The binder covers a mostly helical face of a carrier domain-containing protein from the Bacteria candidate phyla, where exposed hydrophobic side chains lie between glutamates. The binder is a nanobody, and both chains are numbered sequentially, not by an antibody scheme.

Target: MRRAAGTGPAFMTDRDALLEALRAIVARVAGPTRAPAGDMGAETPLTEGGWWLDSVELLEVIVACETEFGITFEPASDLVDDAFRTLGTLAAVIQTKNPELSRA

Starting nanobody: EVQLVESGGGLVQPGGSLRLSCAASGGTSGRSIMGWFRQAPGKEREFVAAILWKYQLTAYADSVKGRFTISADNSKNTAYLQMNSLKPEDTAVYYCAKYRNSRWADWGQGTLVTVSS

The predicted pose of the binder on its target:
Amino acid sequence: MRRAAGTGPAFMTDRDALLEALRAIVARVAGPTRAPAGDMGAETPLTEGGWWLDSVELLEVIVACETEFGITFEPASDLVDDAFRTLGTLAAVIQTKNPELSRA
Amino acid sequence: EVQLVESGGGLVQPGGSLRLSCAASGGTSGRSIMGWFRQAPGKEREFVAAILWKYQLTAYADSVKGRFTISADNSKNTAYLQMNSLKPEDTAVYYCAKYRNSRWADWGQGTLVTVSS
Repeated sequence: MRRAAGTGPAFMTDRDALLEALRAIVARVAGPTRAPAGDMGAETPLTEGGWWLDSVELLEVIVACETEFGITFEPASDLVDDAFRTLGTLAAVIQTKNPELSRA
Repeated sequence: EVQLVESGGGLVQPGGSLRLSCAASGGTSGRSIMGWFRQAPGKEREFVAAILWKYQLTAYADSVKGRFTISADNSKNTAYLQMNSLKPEDTAVYYCAKYRNSRWADWGQGTLVTVSS
């Protein structure tokens, strides 16, 4: 078991790996013509101003996250507020649901 | 094999209401996304509404927001489309479908809704 403290510039954080996996999911759902050019970060919106996902595509992202990361959302706590505003807010929810994603 | 069967269509006057049902005979997983589409004569099939079964999260086409409501009843493996304030332009065959593999599939046979005086 690896103790990942998330320190030092030579190591990627487990959050960075999660953000990359989330980007791949979102890019697959959005399709090749809508992926934001070059700039992909935690604050990129999933909808207007960023990935431009529509409401059905957001539902698909939810299903893909459950499948990919082996999690189950709790609607009352996980799917409220702006949980799906950006890649970063989504990553934070996923990390709370599957702590193993912080131990690569 | 999943089979979807629509029902509840009929003739209704403008301003009236109908509730459509989409029964899933093979069961539904909690991760199912189910949707309603419609096709008017001479037009392409268009999206109406969708629901992520597990969380009852919904999506709607702009043309039906505020008038139509999609819902699901897990105990009956059935999704519903409540259509209020119907207009003649809502006249169409309504189909339900299941979203899987990034595409809509398992289409039902359709139920006709006619909105006319």

Every structure and outcome here comes from computer prediction, not from an assay. Each design is compared with the parent, meaning the best design so far.

The first replacement is Y55I in CDR2. The binder's tyrosine lies against target E66, F73, P75 and L79, and hydrogen bonds to E66 and the F73 backbone. The variant is predicted to bind far less tightly than the parent. The model cannot place it reliably, plausibly because isoleucine has neither the ring's reach nor its hydroxyl.

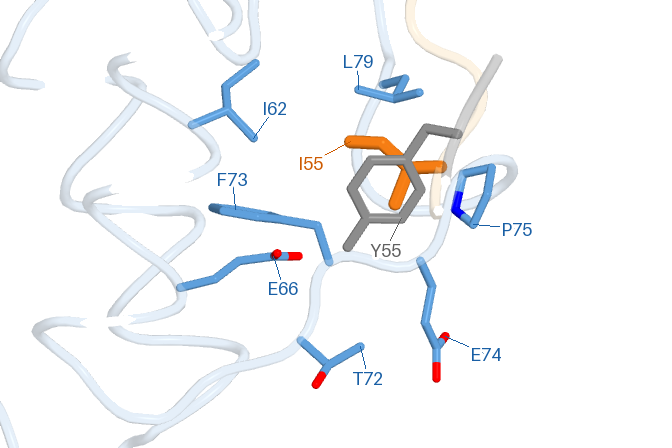
Y55I near target E66, F73 and P75, with the old side chain gray, the new one orange and target residues blue. Dashes in these pictures mark polar contacts in a single prediction; the text counts only contacts that most of the models share.

Next, Y55R comes with Y99P and S102L, which replace CDR3 residues that hydrogen bond to target E60. Given these, the binder is expected to bind much worse. No dependable pose emerges, and the blame cannot be divided, since polar contacts at both target glutamates are disturbed together.

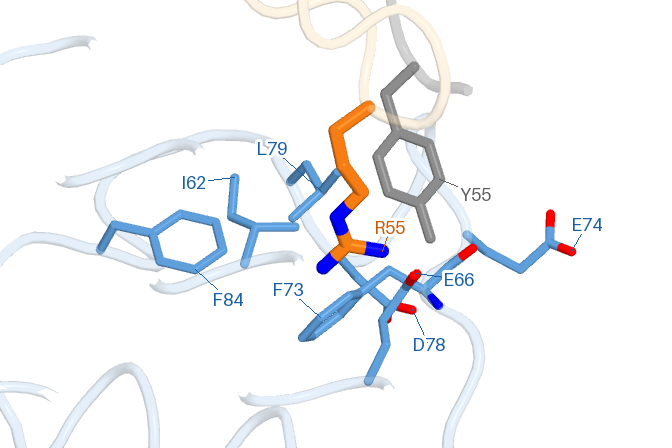
Y55R, laid onto the parent's pose, near target I62, E66 and F73.

A59W and S102H replace an alanine resting on target S55 and the serine bonded to target E60. With both present, the predicted hold loosens. The docking is uncertain, so crowding by the larger side chains is only a guess.

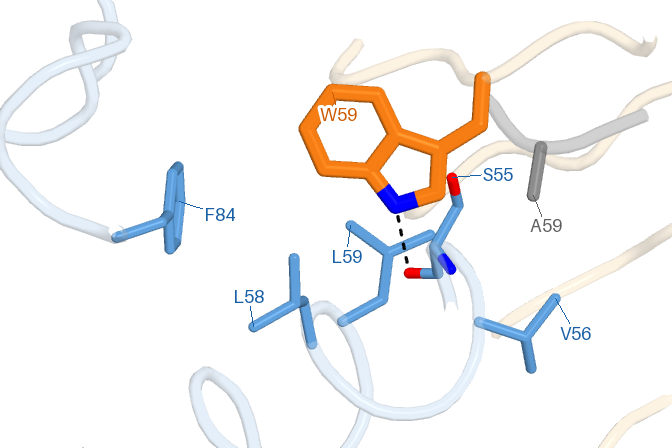
A59W beside target S55, V56 and L59.

Another design combines R31H, L52V and S102N. Binder R31 touches target V63, L52 sits on target L59, I62 and V63, and S102 bonds to target E60. The set appears to impair modelled binding severely, and leaves no trustworthy pose. Valine may be too short for the hydrophobic patch, but its effect is not isolated.

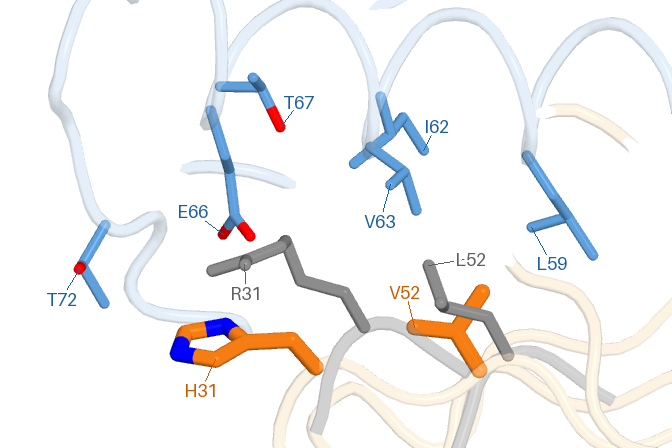
R31H and L52V near target L59, I62 and V63.

L57W and A59D change CDR2 residues that lean on target L59 and S55, respectively. By the prediction, the pair probably weakens binding a great deal. The complex is too uncertain to read, though extra bulk and a negative charge near an acidic surface are both suspects.

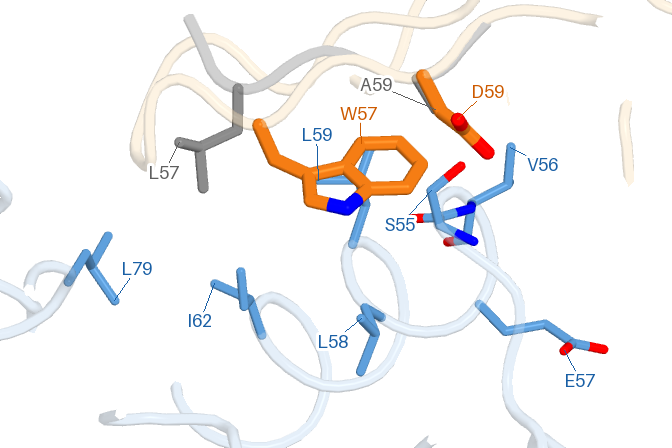
L57W and A59D, laid onto the parent's pose, near target S55, E57 and L59.

Y99P alone replaces the tyrosine that packs against and hydrogen bonds to target E60. In the model, it seems strongly unfavorable to binding. No convincing pose remains. Proline cannot donate a hydrogen bond, and it may also distort the base of CDR3.

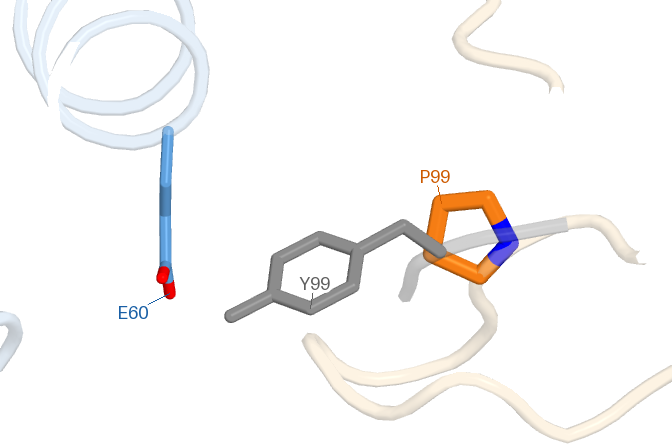
Y99P, laid onto the parent's pose, by target E60.

Y99R replaces the same partner of target E60. This variant is predicted to bind more tightly, and it becomes the parent. The arginine forms a salt bridge with E60 and packs on it and on target V56, while binder S102 gains a backbone hydrogen bond to E60. A long, positive side chain likely suits the spot because it can pair with the acid while covering the neighboring valine.

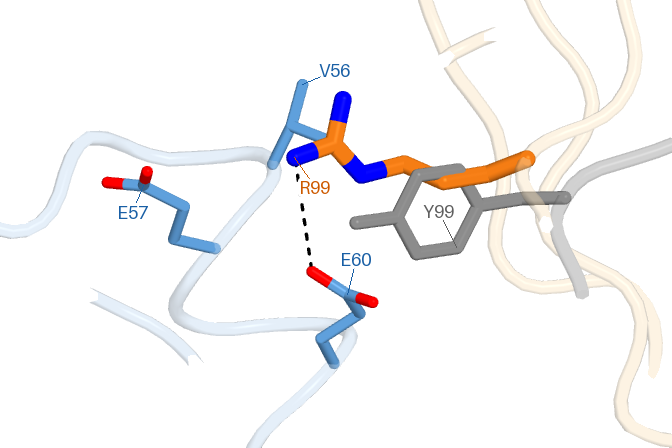
Y99R with target V56, E57 and E60.

G30S and M34L alter CDR1 residues that have no lasting contact with the target. With them, the binder is expected to bind about as before, so the parent stays. The new residues make no lasting contact either, which fits the result.

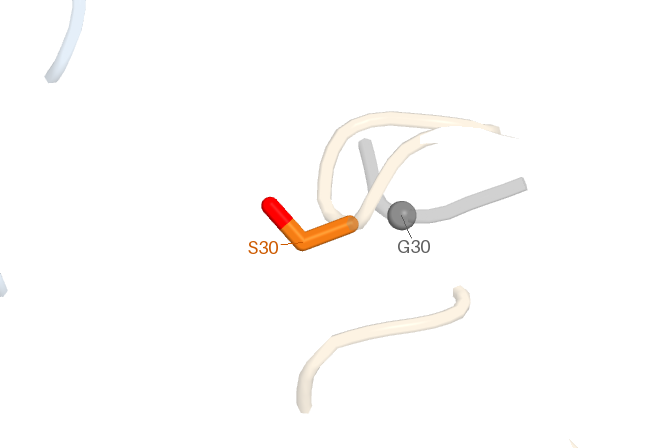
G30S, with no target residue close enough to draw.

I33L, L52Y and A59S come together. Binder I33 rests on target L59 and E60, L52 on target L59, I62 and V63, and A59 on target S55. Provided all three are present, the computed hold loosens. L33 keeps the same partners and S59 adds a hydrogen bond to target S55, while Y52 bonds to target E66 but leaves target L59. The new hydrogen bonds may not repay the lost hydrophobic packing, though no single replacement can be blamed.

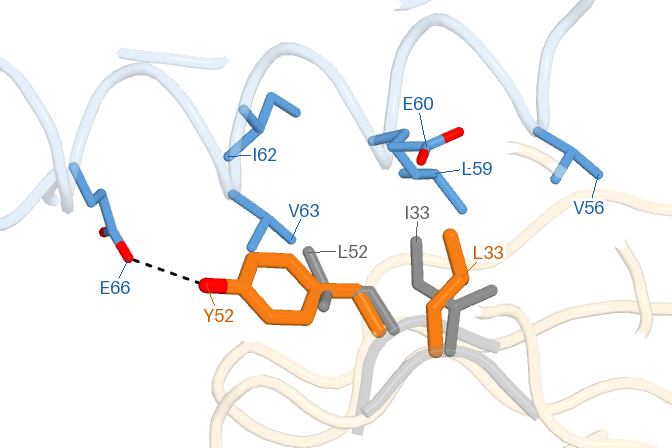
L52Y and I33L near target L59, E60, V63 and E66.

Y55I returns alongside L57P and S102D, replacing the binder's contacts around target E66 and P75, at L59, and at E60. The combination appears to cut predicted binding sharply, with no reliable placement. Y55I was already damaging alone, and the aspartate would presumably repel target E60.

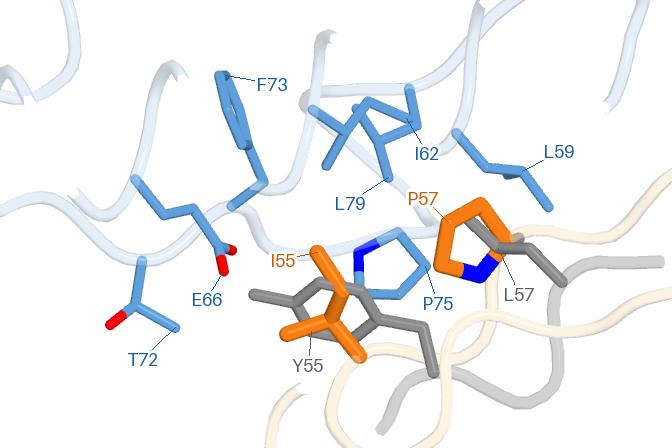
Y55I and L57P near target L59, E66, F73 and P75.

Y55Q and A59L replace the tyrosine spanning target I62, E66, F73 and P75, and the alanine on target S55. According to the model, they probably impair binding. Binder L59 reaches target S55, V56 and L59, and binder L57 picks up target L79. Glutamine, however, keeps only the hydrogen bond to target E66, and binder K54 loses its salt bridge there. Those losses likely outweigh the added packing.

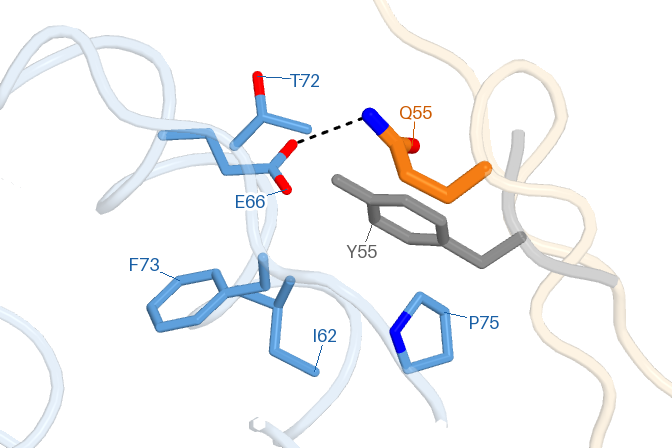
Y55Q near target I62, E66, F73 and P75.

L57H changes just the leucine lying on target L59. It seems unfavorable to predicted binding. Histidine keeps that contact and adds target I62, but binder Y55 loses its hydrogen bond to the target F73 backbone. The polar ring may suit this greasy spot poorly, or may nudge the tyrosine out of position.

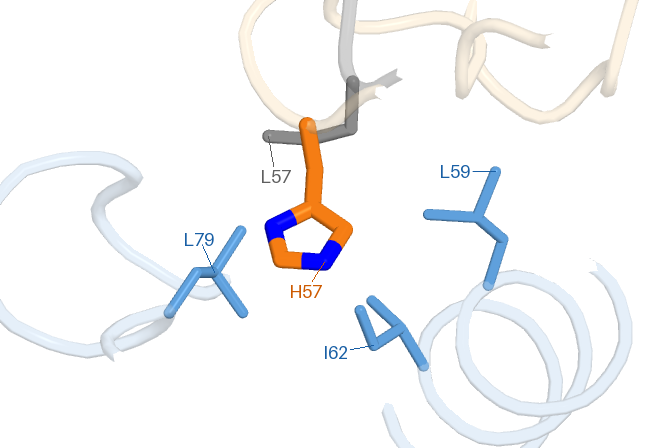
L57H with target L59, I62 and L79.

R31N, M34L and W53L are combined next. Of the old residues, only R31 steadily touches the target, at V63. The variant is predicted to bind more tightly, and all three replacements pass into the parent. N31 still meets target V63, and neither leucine makes a steady contact, so the contacts do not explain the gain.

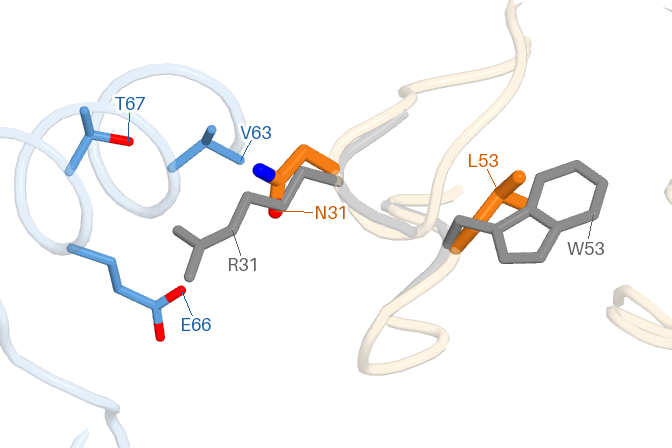
R31N and W53L, with target V63, E66 and T67.

K54M replaces the lysine that forms a salt bridge with target E66. Given methionine, the binder is expected to bind far worse. The new side chain hardly grazes E66. It is similar in length but neutral, which points to the charge as the important feature.

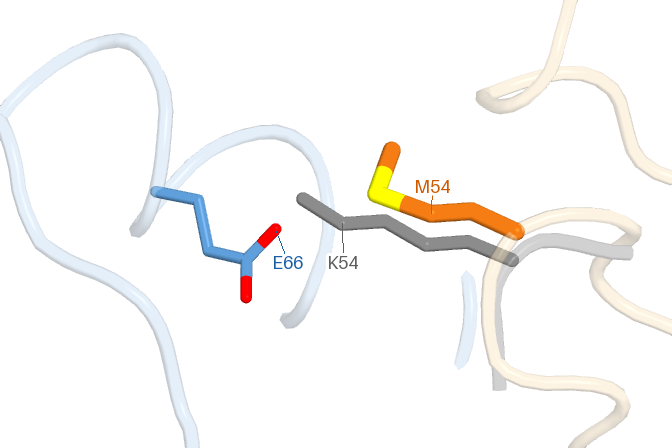
K54M beside target E66.

Y55R is now tried alone, replacing the tyrosine that covers target E66 and P75 and bonds to E66 and the F73 backbone. With it in place, the modelled hold loosens. Arginine forms a salt bridge with E66 and touches target T72, and binder L57 gains target P75 and L79. However, binder K54 loses its own bridge and binder L52 slips off target L59. The arginine seems merely to take over the lysine's job while giving up the tyrosine's.

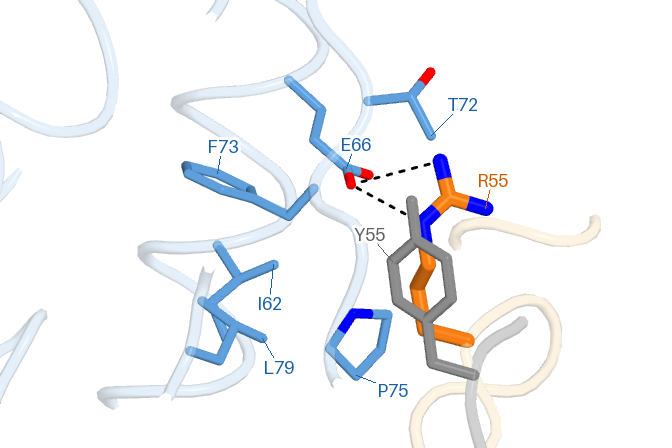
Y55R near target E66, T72, F73 and P75.

T28I and S29T change CDR1 residues with no persistent target contact. The pair appears to improve predicted binding and is carried forward. Neither new residue engages the target steadily, so any effect on loop shape is speculation.

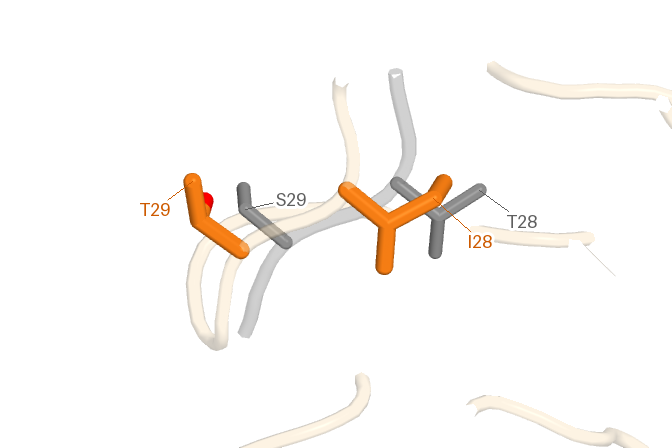
T28I and S29T, with no target residue near enough to show.

K54N, Y55T and R99K replace the two salt bridge partners of target E66 and E60, plus the tyrosine bonded to the target F73 backbone. In the prediction, they probably damage binding badly. N54 only hydrogen bonds to E66, T55 touches just target P75, and K99 packs on target V56 and E60 without a salt bridge. Binder S102 loses its backbone bond to E60, and binder L57 shifts from target L59 to L79. Weaker pairing at both glutamates is a likely cause.

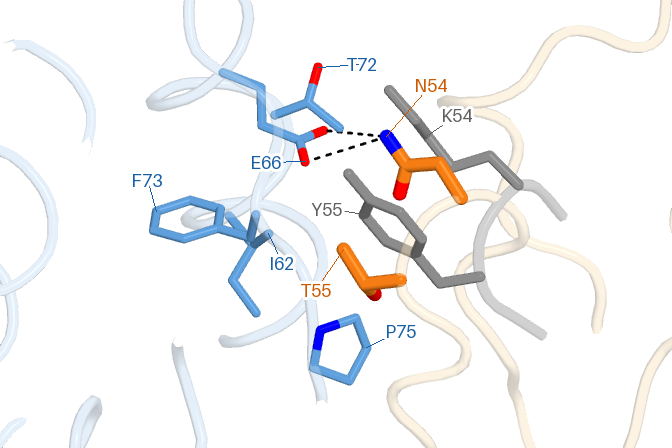
Y55T and K54N near target E66, F73 and P75.

The best design overall carries T28I, S29T, R31N, M34L, W53L and Y99R. It has a confidently modelled interface and is predicted to bind far better than the starting nanobody.

Its sequence: EVQLVESGGGLVQPGGSLRLSCAASGGITGNSILGWFRQAPGKEREFVAAILLKYQLTAYADSVKGRFTISADNSKNTAYLQMNSLKPEDTAVYYCAKRRNSRWADWGQGTLVTVSS

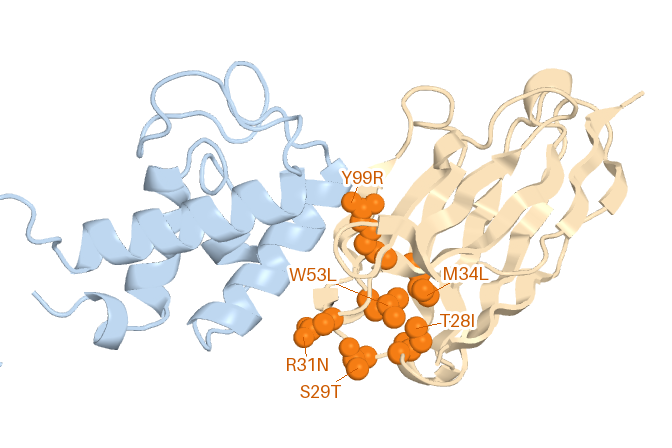
The whole final complex, with the target pale blue, the binder pale orange and the side chains that differ from the start as orange spheres.

For this target, the predictions favor a positive partner for each of the two contacted glutamates: binder R99 for target E60, supported by hydrogen bonds from S102, and binder K54 for target E66. They also favor tyrosine at binder position 55, which combines ring packing with hydrogen bonds to target E66 and the F73 backbone. Every design replacing it fares worse.

The target's hydrophobic V56, L59, I62 and V63 want nonpolar cover, supplied mainly by binder I33, F47, L52, L57 and W104, with the small A59 against target S55. The evidence for keeping I33, L52, A59 and S102 comes only from combined replacements, and F47 and W104 are never varied. Positions at or beyond the interface's edge offer predicted gains, for reasons the contacts leave open.

The predictions argue against proline at binder position 99, a neutral residue at 54, histidine at 57 and, more tentatively, acidic side chains facing this surface. They also discourage adding a contact at the cost of an existing salt bridge or backbone hydrogen bond.